# A minibinder against a lipocalin-family domain

The target, a lipocalin/cytosolic fatty-acid binding domain-containing protein from Laurasiatheria: MRALLLTLGLVASLQAQDAPVLDSWTEDVSGKWYLKAVTTDQDVPGKNQELVTAMTFSVLEGGDLEAKVTLRVDGQCQETGLVLEQTNDPSRYTAYGGKHEVFILPLRAQDHFILYCEGELDGRQIRVARLLGRNPENSPEAWEEFTEFAKAKKLNLEIFRPLQSETCSPRGN

The starting binder, 63 residues long: MKYNNKKILKLLYKIIKNNPDGSKYLWPFRQYFFFFVDPEDEELSKLFKKYLKELKEKFKKKQ

Predicted complex (target, then binder):
Amino acid sequence: MRALLLTLGLVASLQAQDAPVLDSWTEDVSGKWYLKAVTTDQDVPGKNQELVTAMTFSVLEGGDLEAKVTLRVDGQCQETGLVLEQTNDPSRYTAYGGKHEVFILPLRAQDHFILYCEGELDGRQIRVARLLGRNPENSPEAWEEFTEFAKAKKLNLEIFRPLQSETCSPRGN
Amino acid sequence: MKYNNKKILKLLYKIIKNNPDGSKYLWPFRQYFFFFVDPEDEELSKLFKKYLKELKEKFKKKQ
Repeated sequence: MRALLLTLGLVASLQAQDAPVLDSWTEDVSGKWYLKAVTTDQDVPGKNQELVTAMTFSVLEGGDLEAKVTLRVDGQCQETGLVLEQTNDPSRYTAYGGKHEVFILPLRAQDHFILYCEGELDGRQIRVARLLGRNPENSPEAWEEFTEFAKAKKLNLEIFRPLQSETCSPRGN
Repeated sequence: MKYNNKKILKLLYKIIKNNPDGSKYLWPFRQYFFFFVDPEDEELSKLFKKYLKELKEKFKKKQ
């Protein structure tokens, strides 16, 4: 009798494998994404220049993510990145052992998501949202969703543009 | 994964410092440190704070 109830529990465990938000997230996020927009809750003077135009995500062993960027600095390409540490919430990651929270938030617009970061810098809380898209083309739907998110989070709607011609990849794909 | 953020931080500082419009990069400079540098890295944190202070002083009169 109890073995049959345990098999029902096993079925629930197998269906929990189908709560594959984690798997679909890691598969959906991997590869190259273009930075479309950035906003923050910080008071930023004047027009600013974004240093990064794209990010590449890789799924690490265990389900963590690595986010990488390449910067053209002093005429040479420099690579940097960070590890996003998996949590029990499939949309929520941490960085640096919990010092920063990073949220990967899908949009209704296909092939777009919001990378939303919360953390502390110089004793102040900072919140930064980035709109990422698979393709170079702009999406009015994604922009509208990003604007709604920025309003809901009380972030500025000032948009930072990427640095023009800041590519270090000879692929150019 | 190990990245050479000390080199990058020094290079960014140099480029911003020598740019007449460098004040437009103060926020991106802070964002680079915030996102890509381990806050427990005391050496890099101290270097960043020194550089940010110097850049803010350099560009304060441009306001």

The site consisted mostly of target strands and their adjoining loops. The binder's N-terminus and helix 1 lay along target Val73, Asp74 and Gln78 to Gly81. Helix 2 set a run of aromatic side chains against target Leu71, Leu82, Cys117 and Leu121, and the following loop passed target Tyr96 and Lys99.

All structures and binding effects here were computed, not measured. At each step, a script made two substitutions in the working design, the best design up to that point.

## Helix 1, helix 2 and the following loop

Step 1 introduced p.Lys14Met and p.Glu40Met, and the variant was predicted to bind about as tightly as the starting design. Binder Lys14 had formed a salt bridge with target Asp74, and Glu40 another with target Lys99. Both disappeared, although Met40 still rested against Lys99. Neither charge pair seemed to contribute much, as is common where water competes for the charges. The starting design was kept.

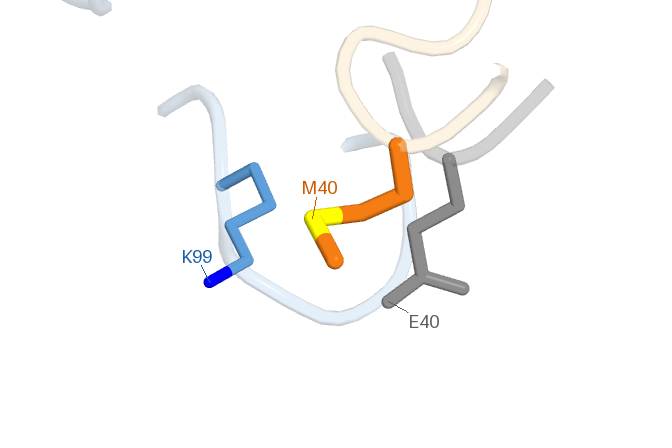
The p.Glu40Met substitution beside target Lys99, with the old side chain gray, the new one orange and the target residue blue. Dashes in these pictures mark polar contacts in a single prediction; the discussion ignores those that don't recur across predictions.

In step 2, p.Gln31Arg and p.Pro39Tyr produced far weaker predicted binding. Binder Gln31 had only grazed target Ile126, Val128 and Arg130, while Pro39 had leaned on target Tyr96 and Lys99. The variant could not be placed reliably and was dropped. Repulsion from Arg130 and a loop loosened by losing proline were both plausible, but remained guesses.

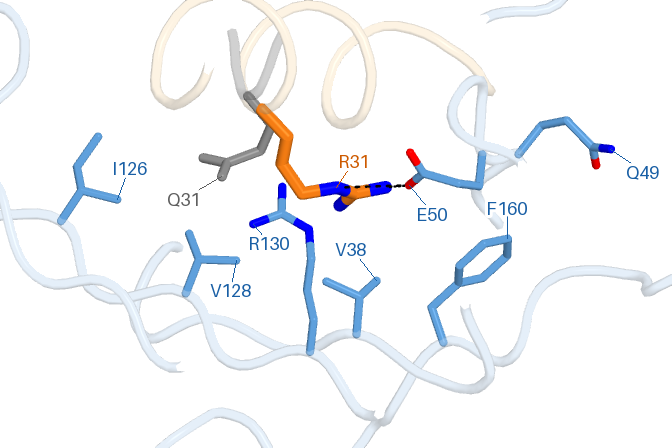
The p.Gln31Arg substitution, with target residues including Ile126, Val128 and Arg130.

Step 3, p.Ile8Val with p.Tyr25His, was expected to leave the binder less potent. The shorter Val8 kept target Gln78 but lost Thr80, and His25 kept target Gln49 and Leu51 but lost Leu163. The binder's Lys14 salt bridge also went. Thinner packing may have been the cost, though the two substitutions could not be separated, and neither was retained.

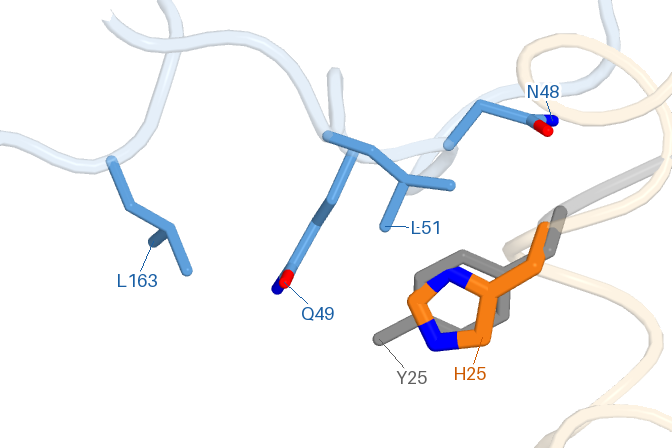
The p.Tyr25His substitution with target Asn48, Gln49, Leu51 and Leu163.

The step 4 variant, carrying p.Lys7Ile and p.Phe36Met, was predicted to bind less tightly and was set aside. Position 7 hardly engaged the target in either form. Binder Phe36, however, had covered target Val69, Thr80, Gly81 and Leu82 while its backbone hydrogen-bonded to Tyr96, and Met36 reached only Thr80. A broad, rigid ring probably suited this stretch of sheet better than a flexible chain.

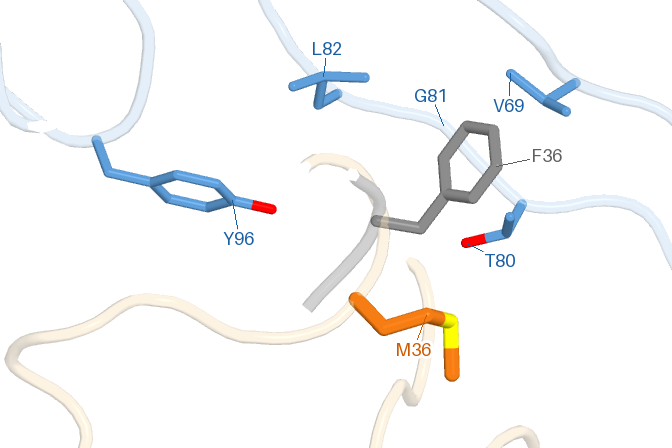
The p.Phe36Met substitution with target Val69, Thr80, Gly81, Leu82 and Tyr96.

In step 5, p.Trp27Met and p.Phe48Tyr gave tighter modelled binding. Binder Trp27 had touched target Val38, Thr40, Val44, Val128 and Phe160, whereas Met27 met only Gln42. On helix 3, Phe48 had merely brushed target Leu121; Tyr48 settled against Leu121 and Asp122 and hydrogen-bonded to the latter. The added hydroxyl offered a natural explanation, although removing the bulky indole might also have helped. Both substitutions entered the working design.

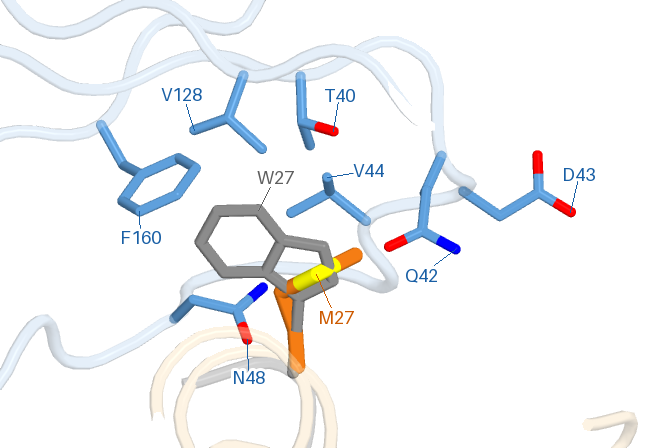
The p.Trp27Met substitution, with target residues including Thr40, Gln42, Val44 and Phe160.

## The N-terminal segment and the aromatic cluster

Step 6, p.Tyr3Val with p.Arg30Met, was computed to make the binder less potent. Binder Tyr3 had hydrogen-bonded to target Glu66 and lain across Lys68 and Glu79 to Gly81; Val3 kept only Thr80. Met30 gave up the arginine's packing against target Leu121 and its salt bridge to Asp122, which also lost its hydrogen bond from binder Tyr48. Polar partners probably mattered at one or both sites, and the pair was discarded.

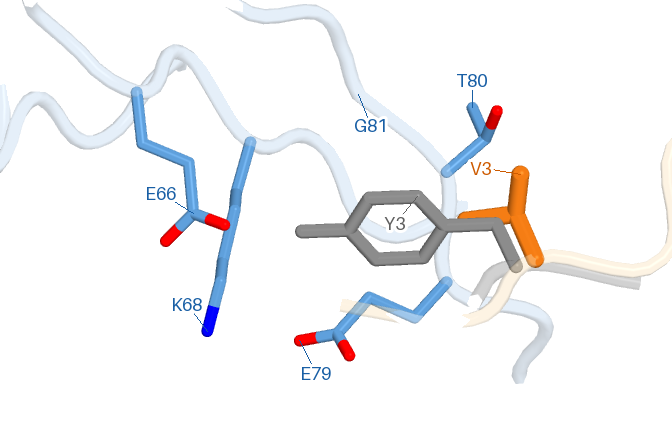
The p.Tyr3Val substitution with target Glu66, Lys68, Glu79, Thr80 and Gly81.

With p.Leu12Phe and p.Val37Lys, the step 7 variant was predicted to bind far less tightly and was dropped. Binder Phe12 exchanged the leucine's contact with target Val73 for Leu51 and Leu71. Lys37 lost the backbone hydrogen bond to target Tyr96 and only skimmed that residue and His100. Either extra bulk on helix 1 or a charge just beyond helix 2 could have disturbed the fit.

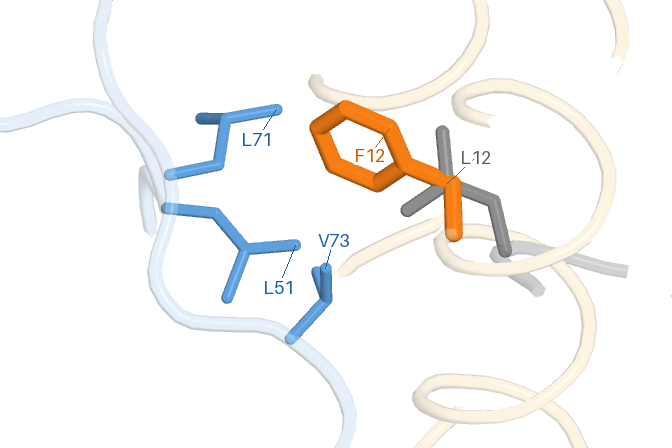
The p.Leu12Phe substitution with target Leu51, Leu71 and Val73.

In step 8, p.Tyr25Phe and p.Phe34Met yielded weaker predicted binding. Binder Phe25 kept target Gln49 and added Leu51. Met34 preserved the backbone hydrogen bond to target His100 and most of the packing, but lost Glu120. A flat ring may have fitted better over target Gly119, though the missing hydroxyl at binder position 25 could not be excluded. Neither was kept.

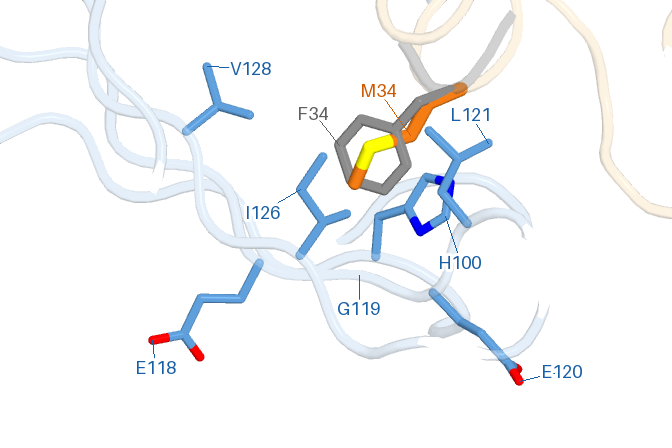
The p.Phe34Met substitution, with target residues including His100, Gly119, Glu120 and Leu121.

## Helix 3 and the flanks of helix 2

Step 9, p.Asp38Tyr with p.Tyr48Pro, was expected to render the binder far less potent. Binder Asp38 had rested on target Tyr96, and Tyr48 on target Leu121 and Asp122. No trustworthy arrangement emerged for the variant, which was discarded. Proline was a reasonable suspect, since it removed the phenol ring and lacks the backbone NH that a helix needs.

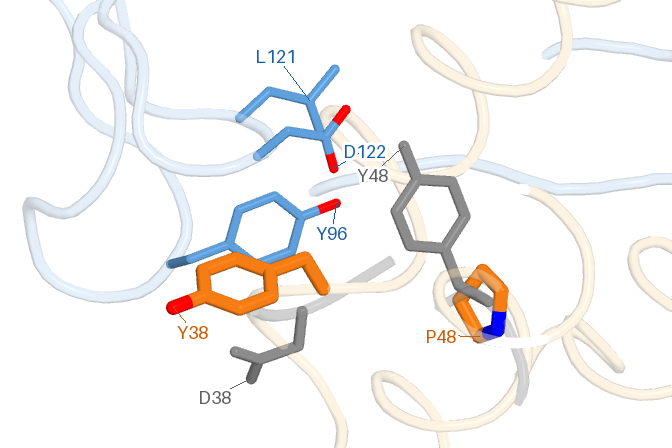
The p.Asp38Tyr and p.Tyr48Pro variant laid onto the earlier design's pose, with target Tyr96, Leu121 and Asp122.

The step 10 variant, p.Lys24Gln with p.Asp38Gly, was predicted to bind about as tightly as the working design, which stayed. Where binder Lys24 had made only glancing contacts, Gln24 formed backbone and side-chain hydrogen bonds with target Gln49. Gly38 nearly let go of target Tyr96, and the bonds to target His100 and Lys99 were lost. Gains and losses may have cancelled.

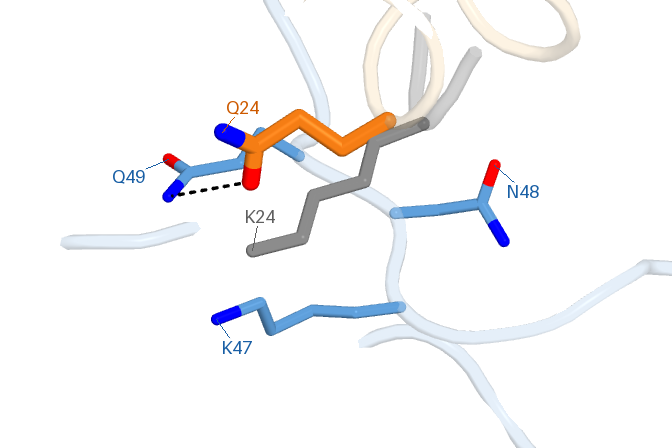
The p.Lys24Gln substitution with target Lys47, Asn48 and Gln49.

In step 11, p.Met27His and p.Lys61Arg left modelled binding essentially unaltered and were not adopted. Binder position 27 traded target Gln42 for Val44, while neither lysine nor arginine at 61 found a lasting partner. Position 27 thus appeared to tolerate quite different medium-sized side chains.

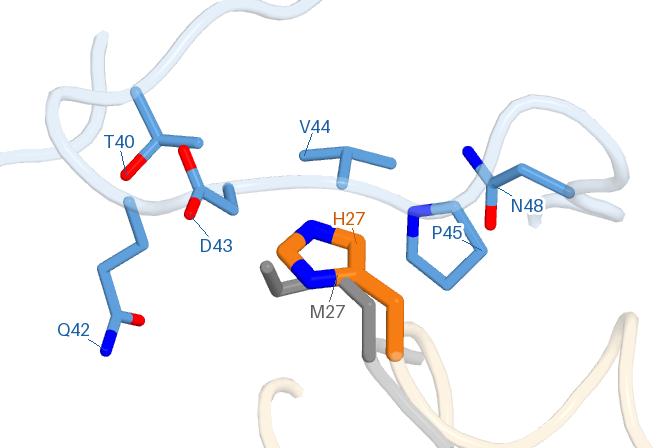
The p.Met27His substitution, with target residues including Thr40, Gln42 and Val44.

Step 12, p.Lys14Arg with p.Val37His, was computed to make the binder far less potent and was dropped. Position 14 had no stable contact before or after, and His37 kept the backbone bond to target Tyr96. Binder Tyr48 lost its hydrogen bond to target Asp122, but the contacts hardly explained so large a fall. Together with step 7, this hinted that position 37 needed something compact and nonpolar.

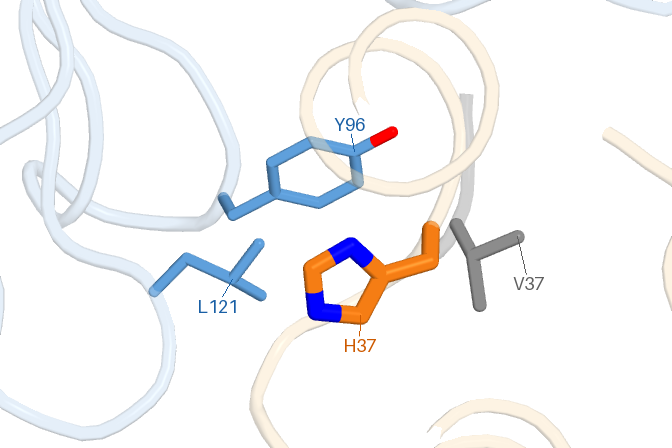
The p.Val37His substitution with target Tyr96 and Leu121.

Carrying p.Ile15Tyr and p.Phe33Ser, the step 13 variant was predicted to bind far less tightly. Binder Tyr15 touched target Val73 and Asp74, just as isoleucine had. Ser33, however, lost the phenylalanine's contact with target Leu121, and binder Arg30 came off that leucine too. Uncovering this hydrophobic side chain seemed the likelier cause, though it was not isolated. The working design stood.

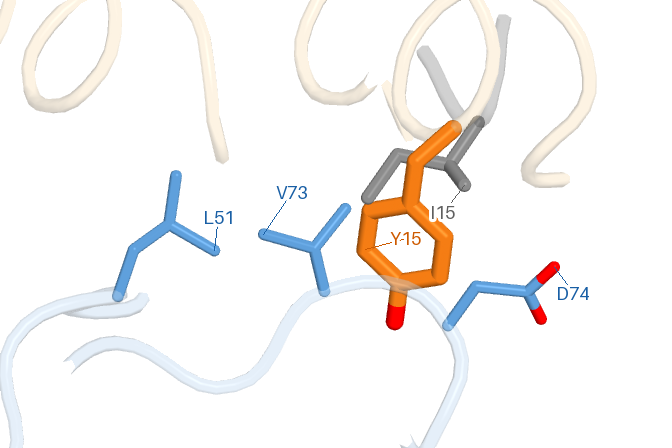
The p.Ile15Tyr substitution with target Leu51, Val73 and Asp74.

## The chain ends and the face of helix 2

In step 14, p.Tyr25His and p.Lys61Trp produced little change in predicted binding and were not retained. Binder Tyr25 had touched only target Gln49; His25 also hydrogen-bonded to its backbone and reached Leu51. Trp61 found a new contact with target Pro45. This cast some suspicion on p.Ile8Val in step 3, although both the background and the partner substitution differed.

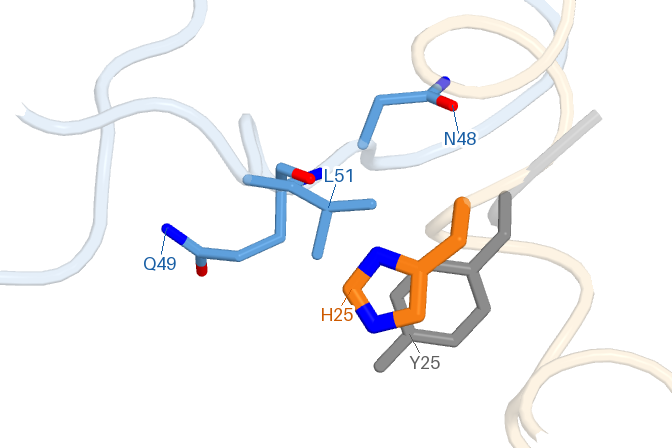
The p.Tyr25His substitution with target Asn48, Gln49 and Leu51.

Step 15, p.Met1Arg with p.Lys7Leu, was expected to render the binder more potent. Arg1 abandoned the methionine's contacts with target Gly81, Leu82 and Val83, and Leu7, like the lysine, only grazed target Gln78. The benefit may have been indirect: binder Lys2 gained a salt bridge to target Glu66, and binder Lys24 settled against target Gln49. Both substitutions were carried forward.

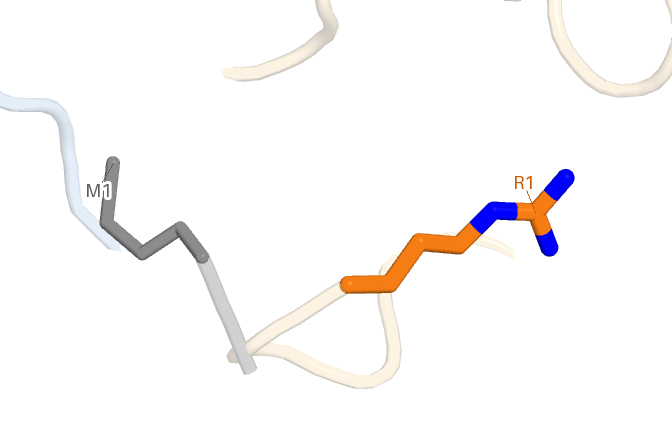
The p.Met1Arg substitution, with the old binder laid onto the new pose and no target residue near enough to draw.

The step 16 variant, p.Lys24Arg with p.Phe34Trp, was predicted to bind less tightly and was set aside. Binder Arg24 added a hydrogen bond to the backbone of target Lys47, and Trp34 added bonds to target His100 and the Glu120 backbone. Yet binder Phe35 lost target Met55 and Leu115, and binder Arg30 its bond to target Gln42. The larger indole may have made its contacts at its neighbours' expense.

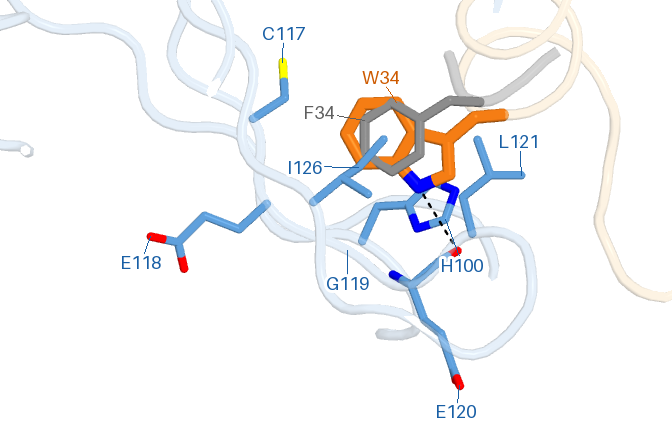
The p.Phe34Trp substitution, with target residues including His100, Cys117, Glu120 and Leu121.

In step 17, p.Gln31Leu and p.Phe35Met gave tighter computed binding. Leu31 kept the glutamine's contact with target Val128 and added Phe160, which binder Pro28 now also reached. Met35 held on to target Leu82, Cys117 and the backbone bond to Tyr96, exchanging Met55 and Leu115 for Arg130. Leucine plausibly suited its nonpolar surroundings better than an amide, and flexible methionine may have eased the helix into place. Both joined the working design.

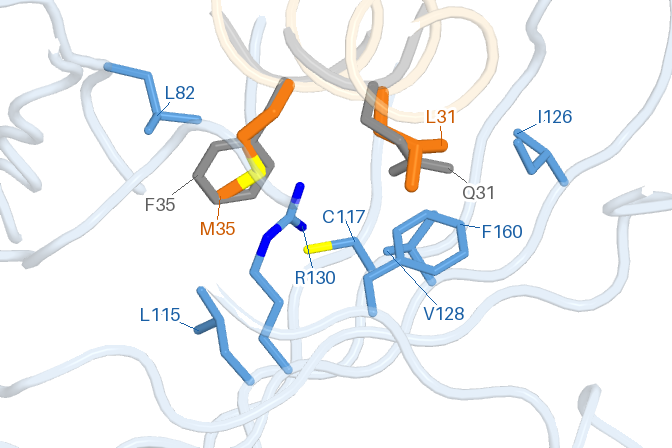
The p.Phe35Met and p.Gln31Leu substitutions, with target residues including Leu82, Cys117, Val128, Arg130 and Phe160.

Step 18, p.Pro28Glu with p.Leu31Thr, was predicted to leave the binder less potent. Binder Pro28 had nestled against target Asn48 to Leu51 and Phe160; Glu28 touched only Glu50, bringing two negative charges together. Thr31 lost target Phe160 and scarcely reached Val128. Repulsion and reduced hydrophobic packing could each have contributed, and neither substitution was kept.

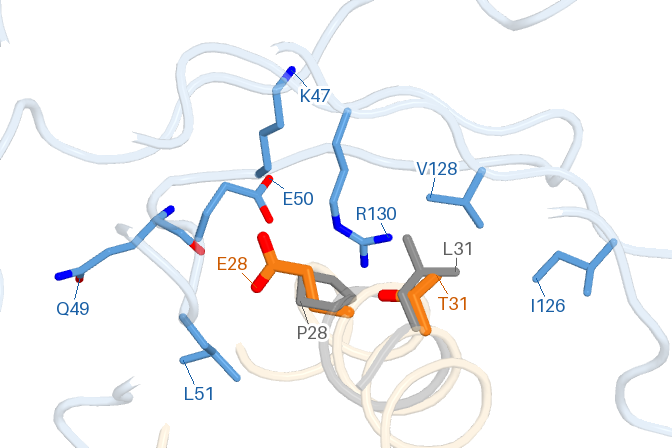
The p.Pro28Glu and p.Leu31Thr substitutions, with target residues including Glu50, Leu51 and Val128.

## The whole interface

The best design overall came from step 17: RKYNNKLILKLLYKIIKNNPDGSKYLMPFRLYFFMFVDPEDEELSKLYKKYLKELKEKFKKKQ

It carried p.Met1Arg, p.Lys7Leu, p.Trp27Met, p.Gln31Leu, p.Phe35Met and p.Phe48Tyr. It was predicted to bind far better than the start, with a confidently modelled interface.

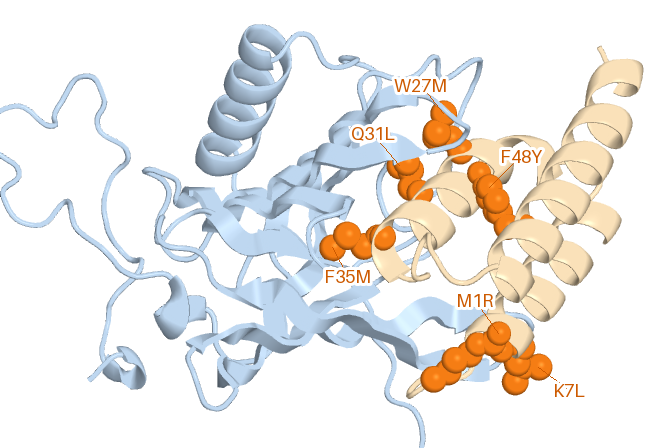
The final complex, with the target pale blue, the binder pale orange and side chains that differ from the start as orange spheres.

Because substitutions came in pairs, preferences at single positions remained inferences. The predictions favored a hydrophobic, closely fitted helix 2: Pro28 and Leu31 against target Phe160, Phe33 on target Leu121, Phe34 over target His100 and Gly119, Met35 by target Cys117, and Phe36 across target Val69 and Leu82. Compact Val37 followed, with the backbone of binder positions 35 to 37 hydrogen-bonded to target Tyr96.

Around that core, they favored polar partners for two target acids: binder Lys2 and Tyr3 for Glu66, and binder Arg30 and Tyr48 for Asp122. Helix 1 fared best with its aliphatic residues at 8, 12 and 15, while binder positions 14, 24, 25, 27, 38, 40 and 61 each tolerated at least one change.

The predictions argued against an acid beside target Glu50, a proline at binder position 48, lysine or histidine at 37, and arginine or threonine at 31. They also favored keeping phenylalanine at 33, 34 and 36, even where a larger ring at 34 offered extra hydrogen bonds.